Redesigning an antibody Fv against a GST N-terminal domain

Our target was a GST N-terminal domain-containing protein from the Parcubacteria group: MLTLYLQPFCHYCERVLRFISEHELSVHTKDISREASVATELIALGGKRQVPYLIDETAGVSMYESADIIEYLKTHYVH

The starting binder was this antibody Fv: VH: EVQLLESGPELVRLGASVKVSCKASGYTSEDDVTYWVKQSHGKSLEWIGYILPLSGKASYNQKFKGKATLTVDKSSSTAFMHLNSLTSEDSAVYYCARSLFEGYYSIAMAYWGQGTSVTVSS VL: DIVMTQAAPSVPVTPGESVSISCRSSKSFNRWERDPQLYWFLQRPGQSPQLLIYRVSNRFSGVPDRFSGSGSGTAFTLRISKVEAEDVGVYYCMQKQLRTPTFGGGTKLDVK

Here is the predicted structure of the unmutated complex.
Amino acid sequence: MLTLYLQPFCHYCERVLRFISEHELSVHTKDISREASVATELIALGGKRQVPYLIDETAGVSMYESADIIEYLKTHYVH
Amino acid sequence: EVQLLESGPELVRLGASVKVSCKASGYTSEDDVTYWVKQSHGKSLEWIGYILPLSGKASYNQKFKGKATLTVDKSSSTAFMHLNSLTSEDSAVYYCARSLFEGYYSIAMAYWGQGTSVTVSS
Amino acid sequence: DIVMTQAAPSVPVTPGESVSISCRSSKSFNRWERDPQLYWFLQRPGQSPQLLIYRVSNRFSGVPDRFSGSGSGTAFTLRISKVEAEDVGVYYCMQKQLRTPTFGGGTKLDVK
């Protein structure tokens, strides 16, 4: 299961979302601007108040940085 | 700077329950996470779980699911850990620890309480 | 769960000497985790643990510069230069990756 933490008006988040849409990837999203508790959850998991942040729960892998997220998704989930 | 004061030592019977408190004073933040850690006599540290202050959501080490329940009272800046169905294996010192949020970074377990000794007797 | 191993349960040292304490993780931090959450704590006799190092190499506020951390992949080291008598205690490494923090078994620093 893939989960992406993001927020509105985030250029780097939009880059990731566009890649996900273009490759029809299945990714759950959590918007840190909707509830303060989602932002606190992100910080507890990743250690930074920063988006985008991806978790691949099955692989036990997580990362910040839109470029790294895109490379990871491309390598592991795009055929 | 944050100071964490835990409740005092507990001597409890087999099968009973205990509730440990952890009150924070000094600098605090909405993003600060409270961690709970067990240390059995002469042994290493073992993470029990953490609780997010805003949502009250807790995350647990699988070993402590069903044993420990974490809660928080935001108005008093106090976190709680409830241990149920106590056995001799639950005799230990229990610490709370608090994160420190600086800029965009969270430093886990930056500040620690003094520890609460729980002794389970027959 | 990621297992943290501190192979040496005890390390003898003479005041003024330098010492290194090792910690190994059962799983490598992947290349996308550019800032691994690897911590070092000191527990002095009869006291609570206290934070020394966070994120591999960053000294926490008030920690003397004789303490330094390093490492990558699965191998991490805490170095203490010019050991002082108050450095006695048990040193624990900890990883915090995703949801489950885990501690090493501890290394006791025996100051002669």
């Amino acid at each position: 299961m893939l989960t992406l933490y993001l927020q509105p008006f985030c250029h780097y988040c939009e880059r990731v979302l566009r890649f996900i849409s273009e490759h029809e990837l299945s990714v759950h999203t959590k918007d840190i601007s909707r509830e303060a508790s989602v932002a606190t959850e992100l910080i507890a998991l990743g250690g930074k108040r920063q988006v985008p942040y991806l978790i691949d729960e099955t692989a036990g892998v997580s990362m910040y940085e839109s470029a790294d997220i895109i490379e990871y998704l491309k390598t592991h989930y795009v055929h | 700077e944050v100071q964490l004061l835990e409740s005092g030592p507990e001597l409890v019977r087999l099968g009973a329950s205990v509730k440990v408190s952890c009150k924070a004073s000094g600098y605090t933040s909405e993003d600060d996470v409270t961690y709970w850690v067990k240390q059995s006599h002469g042994k290493s540290l073992e993470w029990i779980g953490y609780i997010l202050p805003l949502s009250g959501k807790a995350s647990y080490n699988q070993k402590f699911k069903g044993k420990a329940t974490l809660t928080v009272d935001k108005s008093s800046s106090t976190a709680f850990m409830h241990l149920n169905s106590l056995t001799s294996e639950d005799s230990a010192v229990y610490y709370c620890a608090r994160s420190l949020f600086e800029g965009y970074y969270s430093i886990a377990m930056a500040y620690w309480g003094q520890g609460t000794s729980v002794t389970v007797s027959s | 769960d990621i297992v943290m191993t501190q192979a040496a349960p005890s390390v003898p040292v003479t005041p003024g000497e330098s010492v290194s304490i090792s910690c190994r993780s059962s799983k490598s931090f992947n290349r996308w985790e550019r800032d691994p959450q690897l911590y070092w704590f000191l527990q002095r006799p009869g006291q609570s643990p206290q934070l020394l190092i966070y994120r591999v190499s960053n000294r926490f506020s008030g920690v003397p510069d004789r303490f330094s951390g390093s490492g990558s992949g699965t191998a991490f080291t805490l170095r203490i230069s010019k050991v002082e008598a108050e450095d006695v205690g048990v040193y624990y490494c900890m990883q915090k990756q995703l949801r489950t923090p885990t501690f090493g078994g501890g290394t006791k620093l025996d100051v002669k």

The site took in the target's helix from Ala36 to Gly46, the loop of Gly47, Lys48 and Arg49, the strands around Ile55 and Met63, and a helix bearing Asp68, Glu71 and Tyr72. Target residues carry no prefix here, while binder residues carry H: or L: for the heavy or light chain, each numbered sequentially.

Every structure and outcome came from a prediction model, and none was confirmed by experiment. Each variant was built on the best design so far, the incumbent.

We began with methionine in place of H:Thr34, a CDR-H1 residue with no steady hold on the target. The computed outcome was positive for binding, and this variant became the incumbent. Methionine made no lasting contact either, but H:Val33 now rested on Ala44 and L:Asp35 on Lys48, so the benefit was probably indirect.

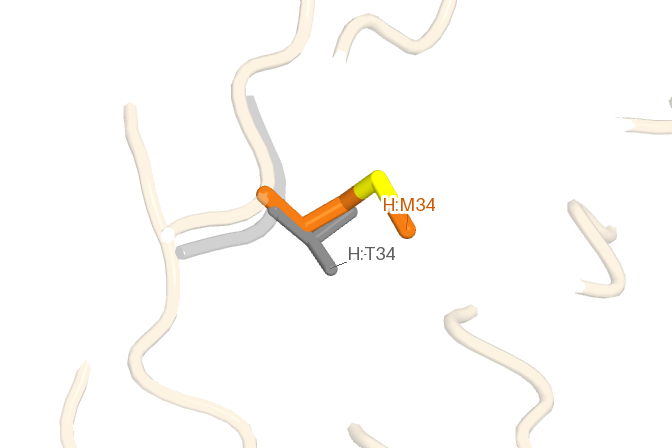
Methionine in place of H:Thr34, old side chain gray and new orange; target residues, blue in close-ups, are here too distant to draw. In every panel, a dashed line is a polar contact in that particular model; the description keeps to bonds found in a majority of the models.

Next came methionine in place of L:Trp32, whose rings reached from CDR-L1 to Met63, Asp68, Tyr72 and His76. With this mutation, the binder was predicted to hold far more loosely. The complex could not be placed with confidence, so we can only infer that a flexible chain was a poor substitute for a broad ring.

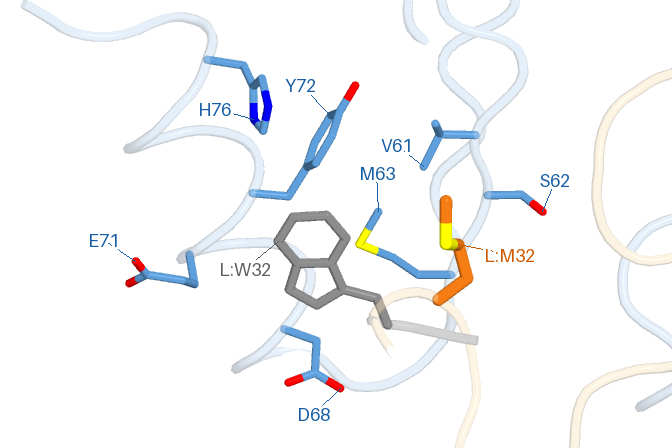
Methionine in place of L:Trp32, with Met63, Asp68, Tyr72 and His76.

Another variant combined serine in place of H:Glu30, leucine in place of L:Arg55 and tyrosine in place of L:Lys96. The glutamate grazed Thr40, while the arginine and lysine hydrogen-bonded to the backbones of Gly47 and Ala44, respectively. Against the incumbent, it lost on predicted affinity. Tyrosine kept the Ala44 bond, but leucine let go of Gly47, L:Trp32 left His76, and L:Arg99 lost its bond to the Glu57 backbone. Any of these could have contributed.

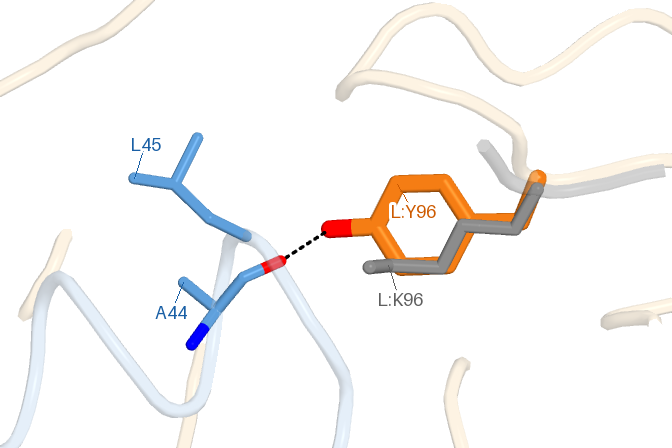
Tyrosine in place of L:Lys96, with Ala44 and Leu45.

Then came lysine in place of L:Arg34, which formed a salt bridge from CDR-L1 to Asp68. Modelled affinity fell. The bridge survived, although a backbone bond between H:Tyr104 and Arg49 disappeared. Arginine's broad, forked tip may suit the carboxylate better than a single amine does.

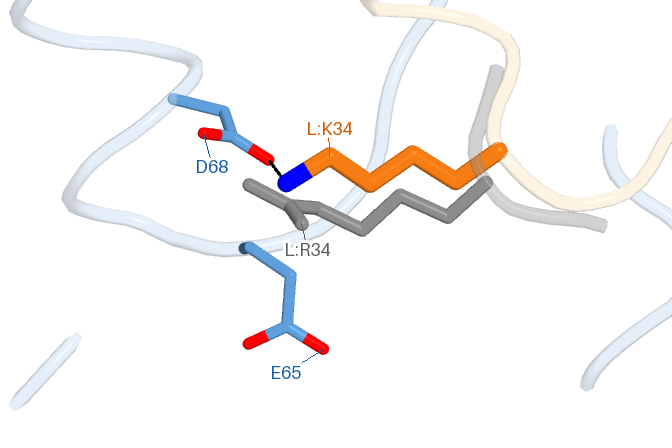
Lysine in place of L:Arg34, with Glu65 and Asp68.

Consider phenylalanine in place of L:Lys96, the CDR-L3 residue bonded to the Ala44 backbone. It greatly impaired predicted binding. The ring only brushed Ala44, and L:Arg99 again lost Glu57. Unlike lysine or tyrosine, phenylalanine has no side-chain hydrogen-bond donor, which may explain the larger loss.

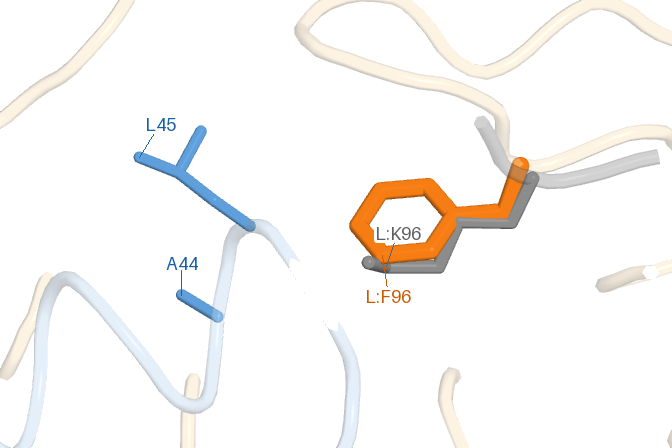
Phenylalanine in place of L:Lys96, with Ala44 and Leu45.

The next variant had alanine in place of H:Ser55, phenylalanine in place of H:Tyr104 and lysine in place of H:Ser106. H:Ser55 skimmed Ser37, and the other two, in CDR-H3, bonded backbone to backbone with Arg49 and Gly47. The computed outcome was strongly negative for binding. No reliable arrangement emerged. Lysine may have been unwelcome near the target's basic loop, but its effect was not isolated.

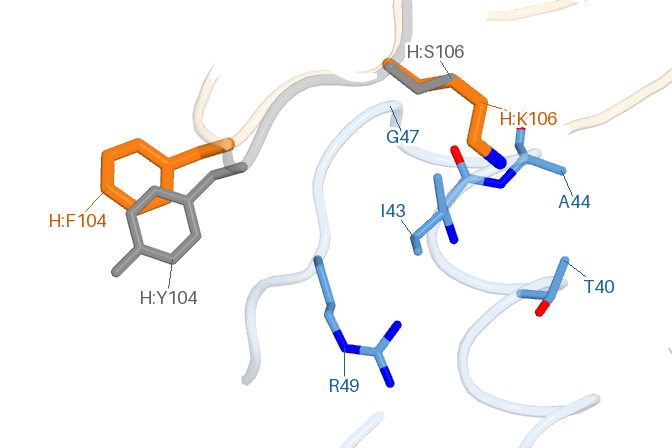
Lysine in place of H:Ser106 and phenylalanine in place of H:Tyr104, laid onto the incumbent's pose, with Ile43, Gly47 and Arg49.

Now take tyrosine in place of L:Trp32, which lay against Met63, Asp68, Tyr72 and His76. With it, the binder was predicted to hold more tightly, and the mutation was carried forward. Tyrosine gave up His76 but kept the rest. Set beside the methionine result, this suggested that the patch favored an aromatic ring, though the contacts did not explain tyrosine's advantage.

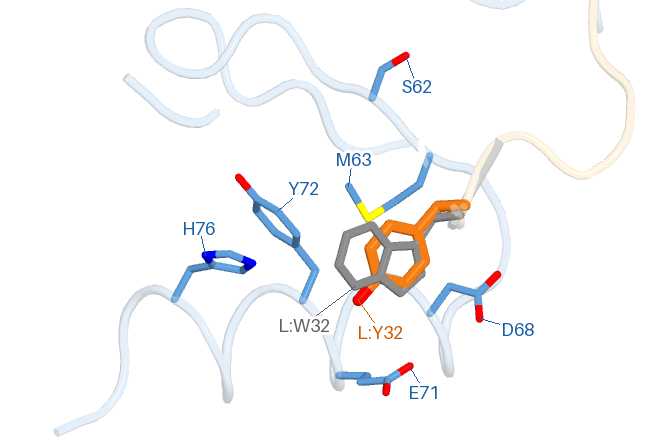
Tyrosine in place of L:Trp32, with Met63, Asp68, Tyr72 and His76.

We then had arginine in place of H:Tyr104, lysine in place of L:Asn30 and serine in place of L:Arg55. The tyrosine now only skimmed Gly47 through Arg49, the asparagine grazed Val61 and Ser62, and L:Arg55 bonded to Gly47. Against the incumbent, this variant lost heavily on predicted affinity. Neither new light-chain residue held a contact, and H:Arg104 sat near Lys48. Charge repulsion and the missing Gly47 bond were both plausible causes.

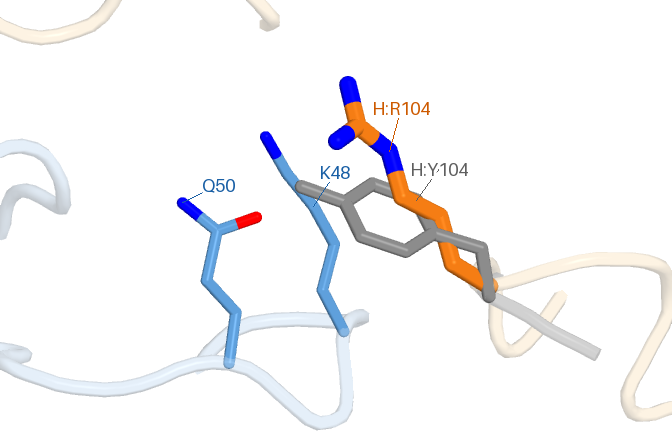
Arginine in place of H:Tyr104, with Lys48 and Gln50.

Another variant carried aspartate in place of H:Glu30, serine in place of L:Asn30 and tyrosine in place of L:Arg31. The glutamate lightly touched Thr40, as the asparagine did Val61 and Ser62, while the arginine formed a salt bridge with Glu71. Modelled affinity fell sharply. Aspartate still grazed Thr40 and serine settled on Val61, but tyrosine found no partner and L:Arg55 lost Gly47. The broken salt bridge was a likely, though unproven, cause.

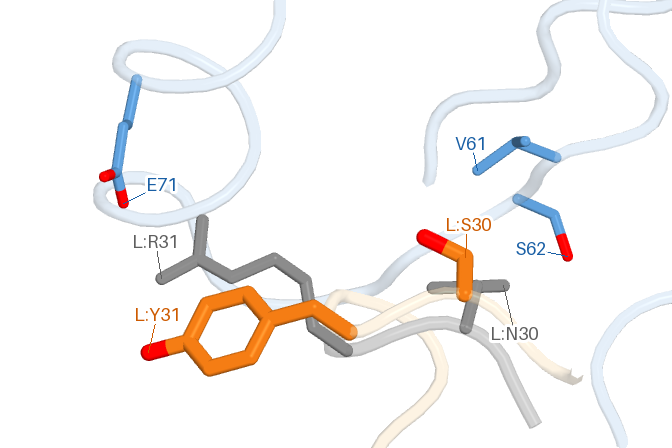
Serine in place of L:Asn30 and tyrosine in place of L:Arg31, with Val61, Ser62 and Glu71.

Serine in place of L:Asn30, at the fringe of Val61 and Ser62, was then tried alone. It hardly moved predicted binding, and the incumbent stayed. Serine made no stable contact, so the previous loss probably involved its companion mutations.

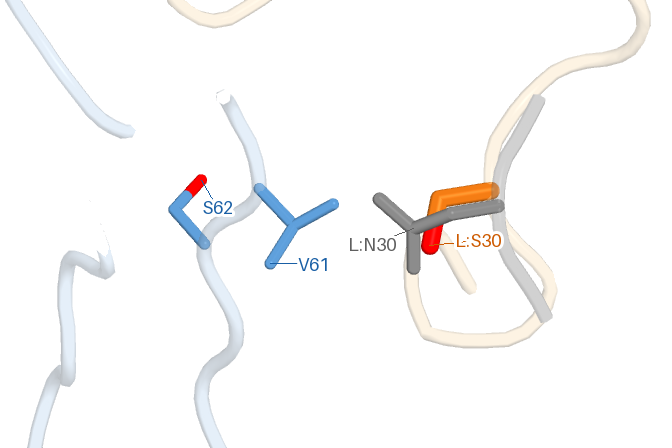
Serine in place of L:Asn30, with Val61 and Ser62.

In CDR-H3 came leucine in place of H:Phe101, threonine in place of H:Tyr104 and asparagine in place of H:Tyr105. H:Phe101 lay on Ile43 and Arg49, H:Tyr104 skimmed the basic loop, and H:Tyr105 leaned on Lys48. The computed outcome was positive for binding, and all three were kept. Leucine retained Ile43, threonine restored the backbone bond to Arg49, and asparagine just brushed Gly47 and Lys48. Smaller side chains may together have let the two backbones meet more easily.

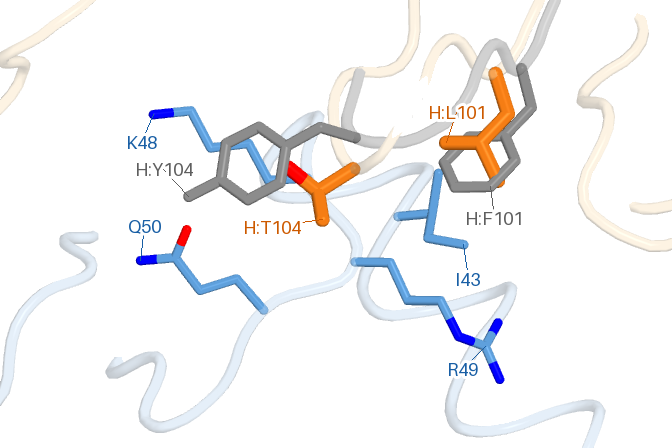
Threonine in place of H:Tyr104 and leucine in place of H:Phe101, with Ile43, Lys48 and Arg49.

On this new background came lysine in place of L:Arg34, still paired with Asp68. The binder was predicted to hold more loosely. Again the salt bridge persisted, and L:Gln37 even gained a bond to the Gly46 backbone. The contacts did not explain the loss, but positive charge alone was apparently not enough.

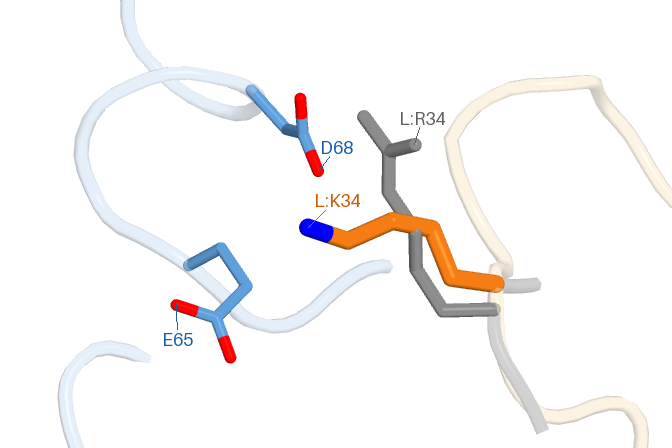
Lysine in place of L:Arg34, with Glu65 and Asp68.

Next were valine in place of H:Leu54, glutamate in place of L:Tyr32 and leucine in place of L:Arg55. H:Leu54 touched Ala36, the tyrosine covered Met63, Asp68 and Tyr72, and the arginine bonded to Gly47 while lying against Lys48. This variant lost badly to the incumbent on predicted affinity. Valine shifted to Thr40, glutamate kept only Met63, leucine disengaged, and L:Arg31 lost Glu71. An acid near Asp68 and Glu71 was probably one of several liabilities.

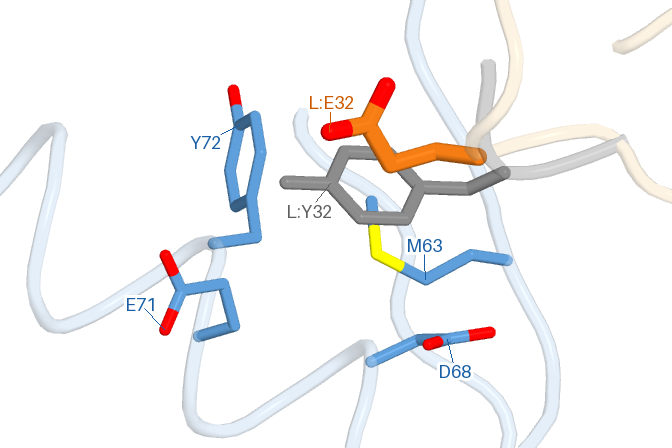
Glutamate in place of L:Tyr32, with Met63, Asp68, Glu71 and Tyr72.

Then came alanine in place of L:Asp35, which by now formed a salt bridge from CDR-L1 to Lys48. Modelled affinity fell. Alanine made no steady contact, and L:Leu98 slipped off Val61. The charge pair had most likely been helping.

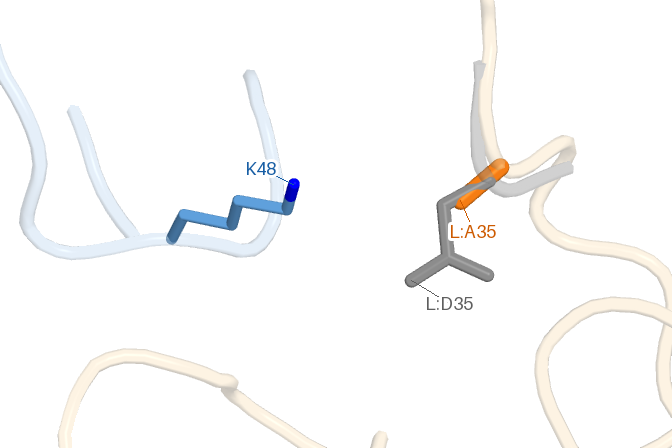
Alanine in place of L:Asp35, with Lys48.

Consider isoleucine in place of H:Tyr50, a CDR-H2 residue resting on Ala44. It severely impaired predicted binding. Isoleucine scarcely reached Ala44, suggesting that a shorter, branched chain could not cover this small residue as the ring had.

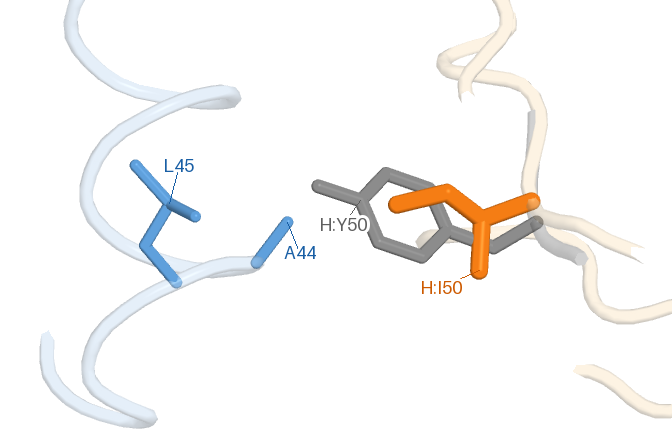
Isoleucine in place of H:Tyr50, with Ala44 and Leu45.

Another variant had glutamine in place of L:Tyr32, leucine in place of L:Arg34 and methionine in place of L:Leu98. The tyrosine covered the Met63 patch, the arginine paired with Asp68, and L:Leu98 nestled against Ile55, Gly60 and Val61. The computed outcome was strongly negative for binding. There was no trustworthy complex to inspect. Removing both ring and charge might have sufficed, so methionine could not be judged separately.

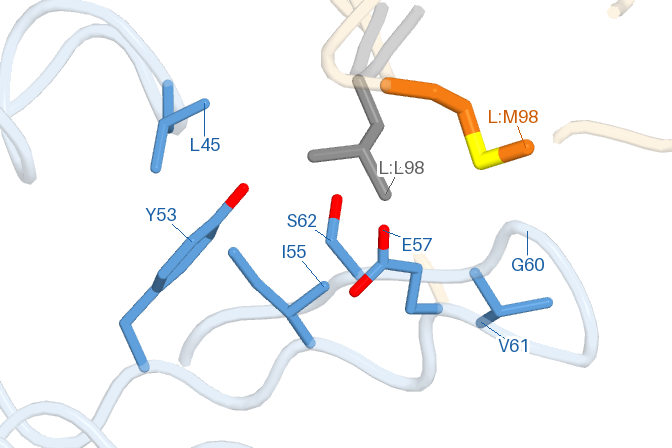
Methionine in place of L:Leu98, with Ile55, Gly60 and Val61.

We then had histidine in place of H:Asp31, aspartate in place of H:Ser106 and aspartate in place of L:Glu33. H:Asp31 bonded to Thr40, touched Ile43 and formed a salt bridge with Arg49; the serine held Gly47, and the glutamate grazed Ser62. With these mutations, the binder was expected to hold more loosely. Histidine kept its predecessor's partners, but met Arg49 through a hydrogen bond instead. H:Asp106 kept Gly47 and added Ile43, while L:Asp33 lost touch. Giving up the charge pair may have been part of the cost.

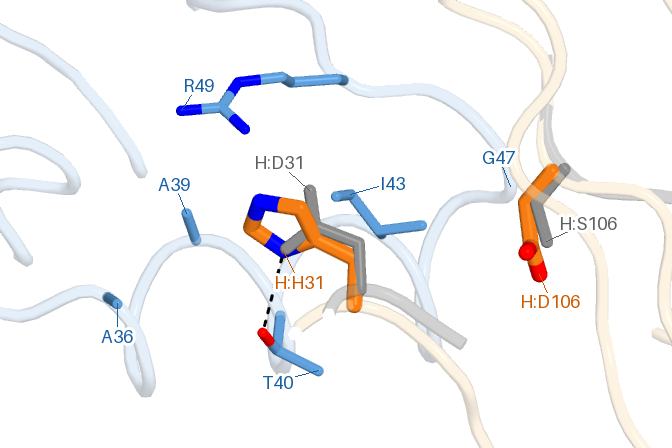
Histidine in place of H:Asp31 and aspartate in place of H:Ser106, with Thr40, Ile43, Gly47 and Arg49.

Now take threonine in place of H:Glu30, aspartate in place of H:Thr104 and serine in place of L:Asn30. The glutamate grazed Thr40, H:Thr104 bonded to the Arg49 backbone, and the asparagine skimmed Val61 and Ser62. Against the incumbent, this variant lost heavily on predicted affinity. Threonine still grazed Thr40, aspartate kept the bond and pressed against Arg49, and serine met Val61. Hydrogen bonds appeared elsewhere, but H:Leu101 lost Ile43. The contacts did not readily explain so large a drop.

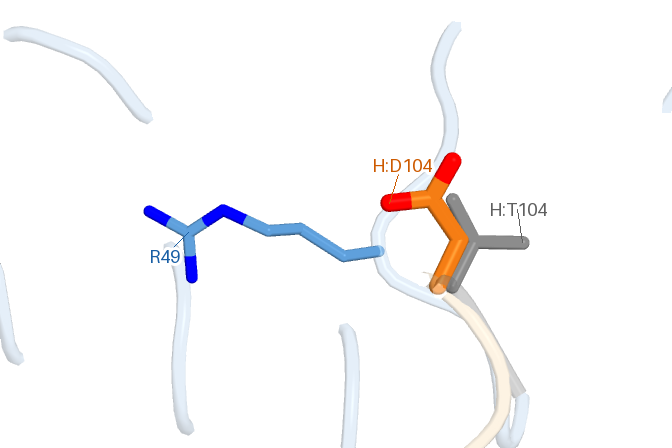
Aspartate in place of H:Thr104, with Arg49.

The best design therefore carried H:Met34, H:Leu101, H:Thr104, H:Asn105 and L:Tyr32. Its interface was confidently modelled, and its predicted binding was far better than at the start. Here is its sequence: VH: EVQLLESGPELVRLGASVKVSCKASGYTSEDDVMYWVKQSHGKSLEWIGYILPLSGKASYNQKFKGKATLTVDKSSSTAFMHLNSLTSEDSAVYYCARSLLEGTNSIAMAYWGQGTSVTVSS VL: DIVMTQAAPSVPVTPGESVSISCRSSKSFNRYERDPQLYWFLQRPGQSPQLLIYRVSNRFSGVPDRFSGSGSGTAFTLRISKVEAEDVGVYYCMQKQLRTPTFGGGTKLDVK

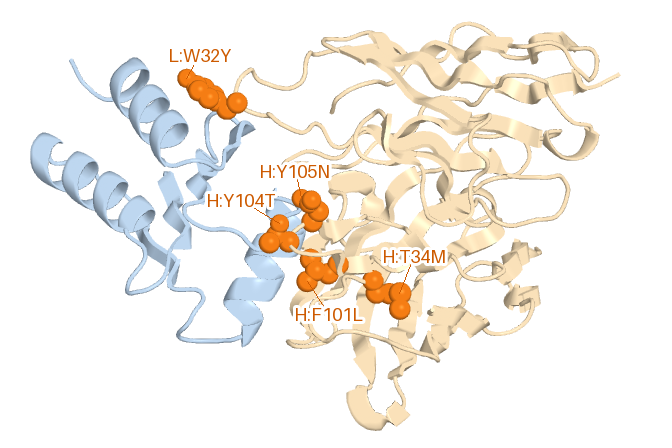
The whole final complex, target pale blue and binder pale orange, with side chains that differ from the start as orange spheres.

So what did this target want? The predictions favored aromatic rings at H:50, over Ala44, and at L:32, over Met63 and Tyr72, where tyrosine did best. They favored complementary charges, with arginines at L:31 and L:34 facing Glu71 and Asp68, and aspartates at H:31 and L:35 facing Arg49 and Lys48. They also favored donors to the target's backbone, L:Lys96 for Ala44 and L:Arg55 for Gly47. The cases for H:31, L:31 and L:55 rested only on combined mutations.

The favored design also had methionine at H:34, leucines at H:101 and L:98 against Ile43 and Ile55, and small, neutral residues at H:104 and H:106 pairing with the backbone of the basic loop. Every variant that put a charge at either of those last two positions fared worse, though always alongside other changes. Above all, the predictions argued against replacing the rings at H:50 and L:32 with non-aromatic chains, removing salt bridges or backbone-directed donors, and treating lysine as equivalent to arginine at L:34.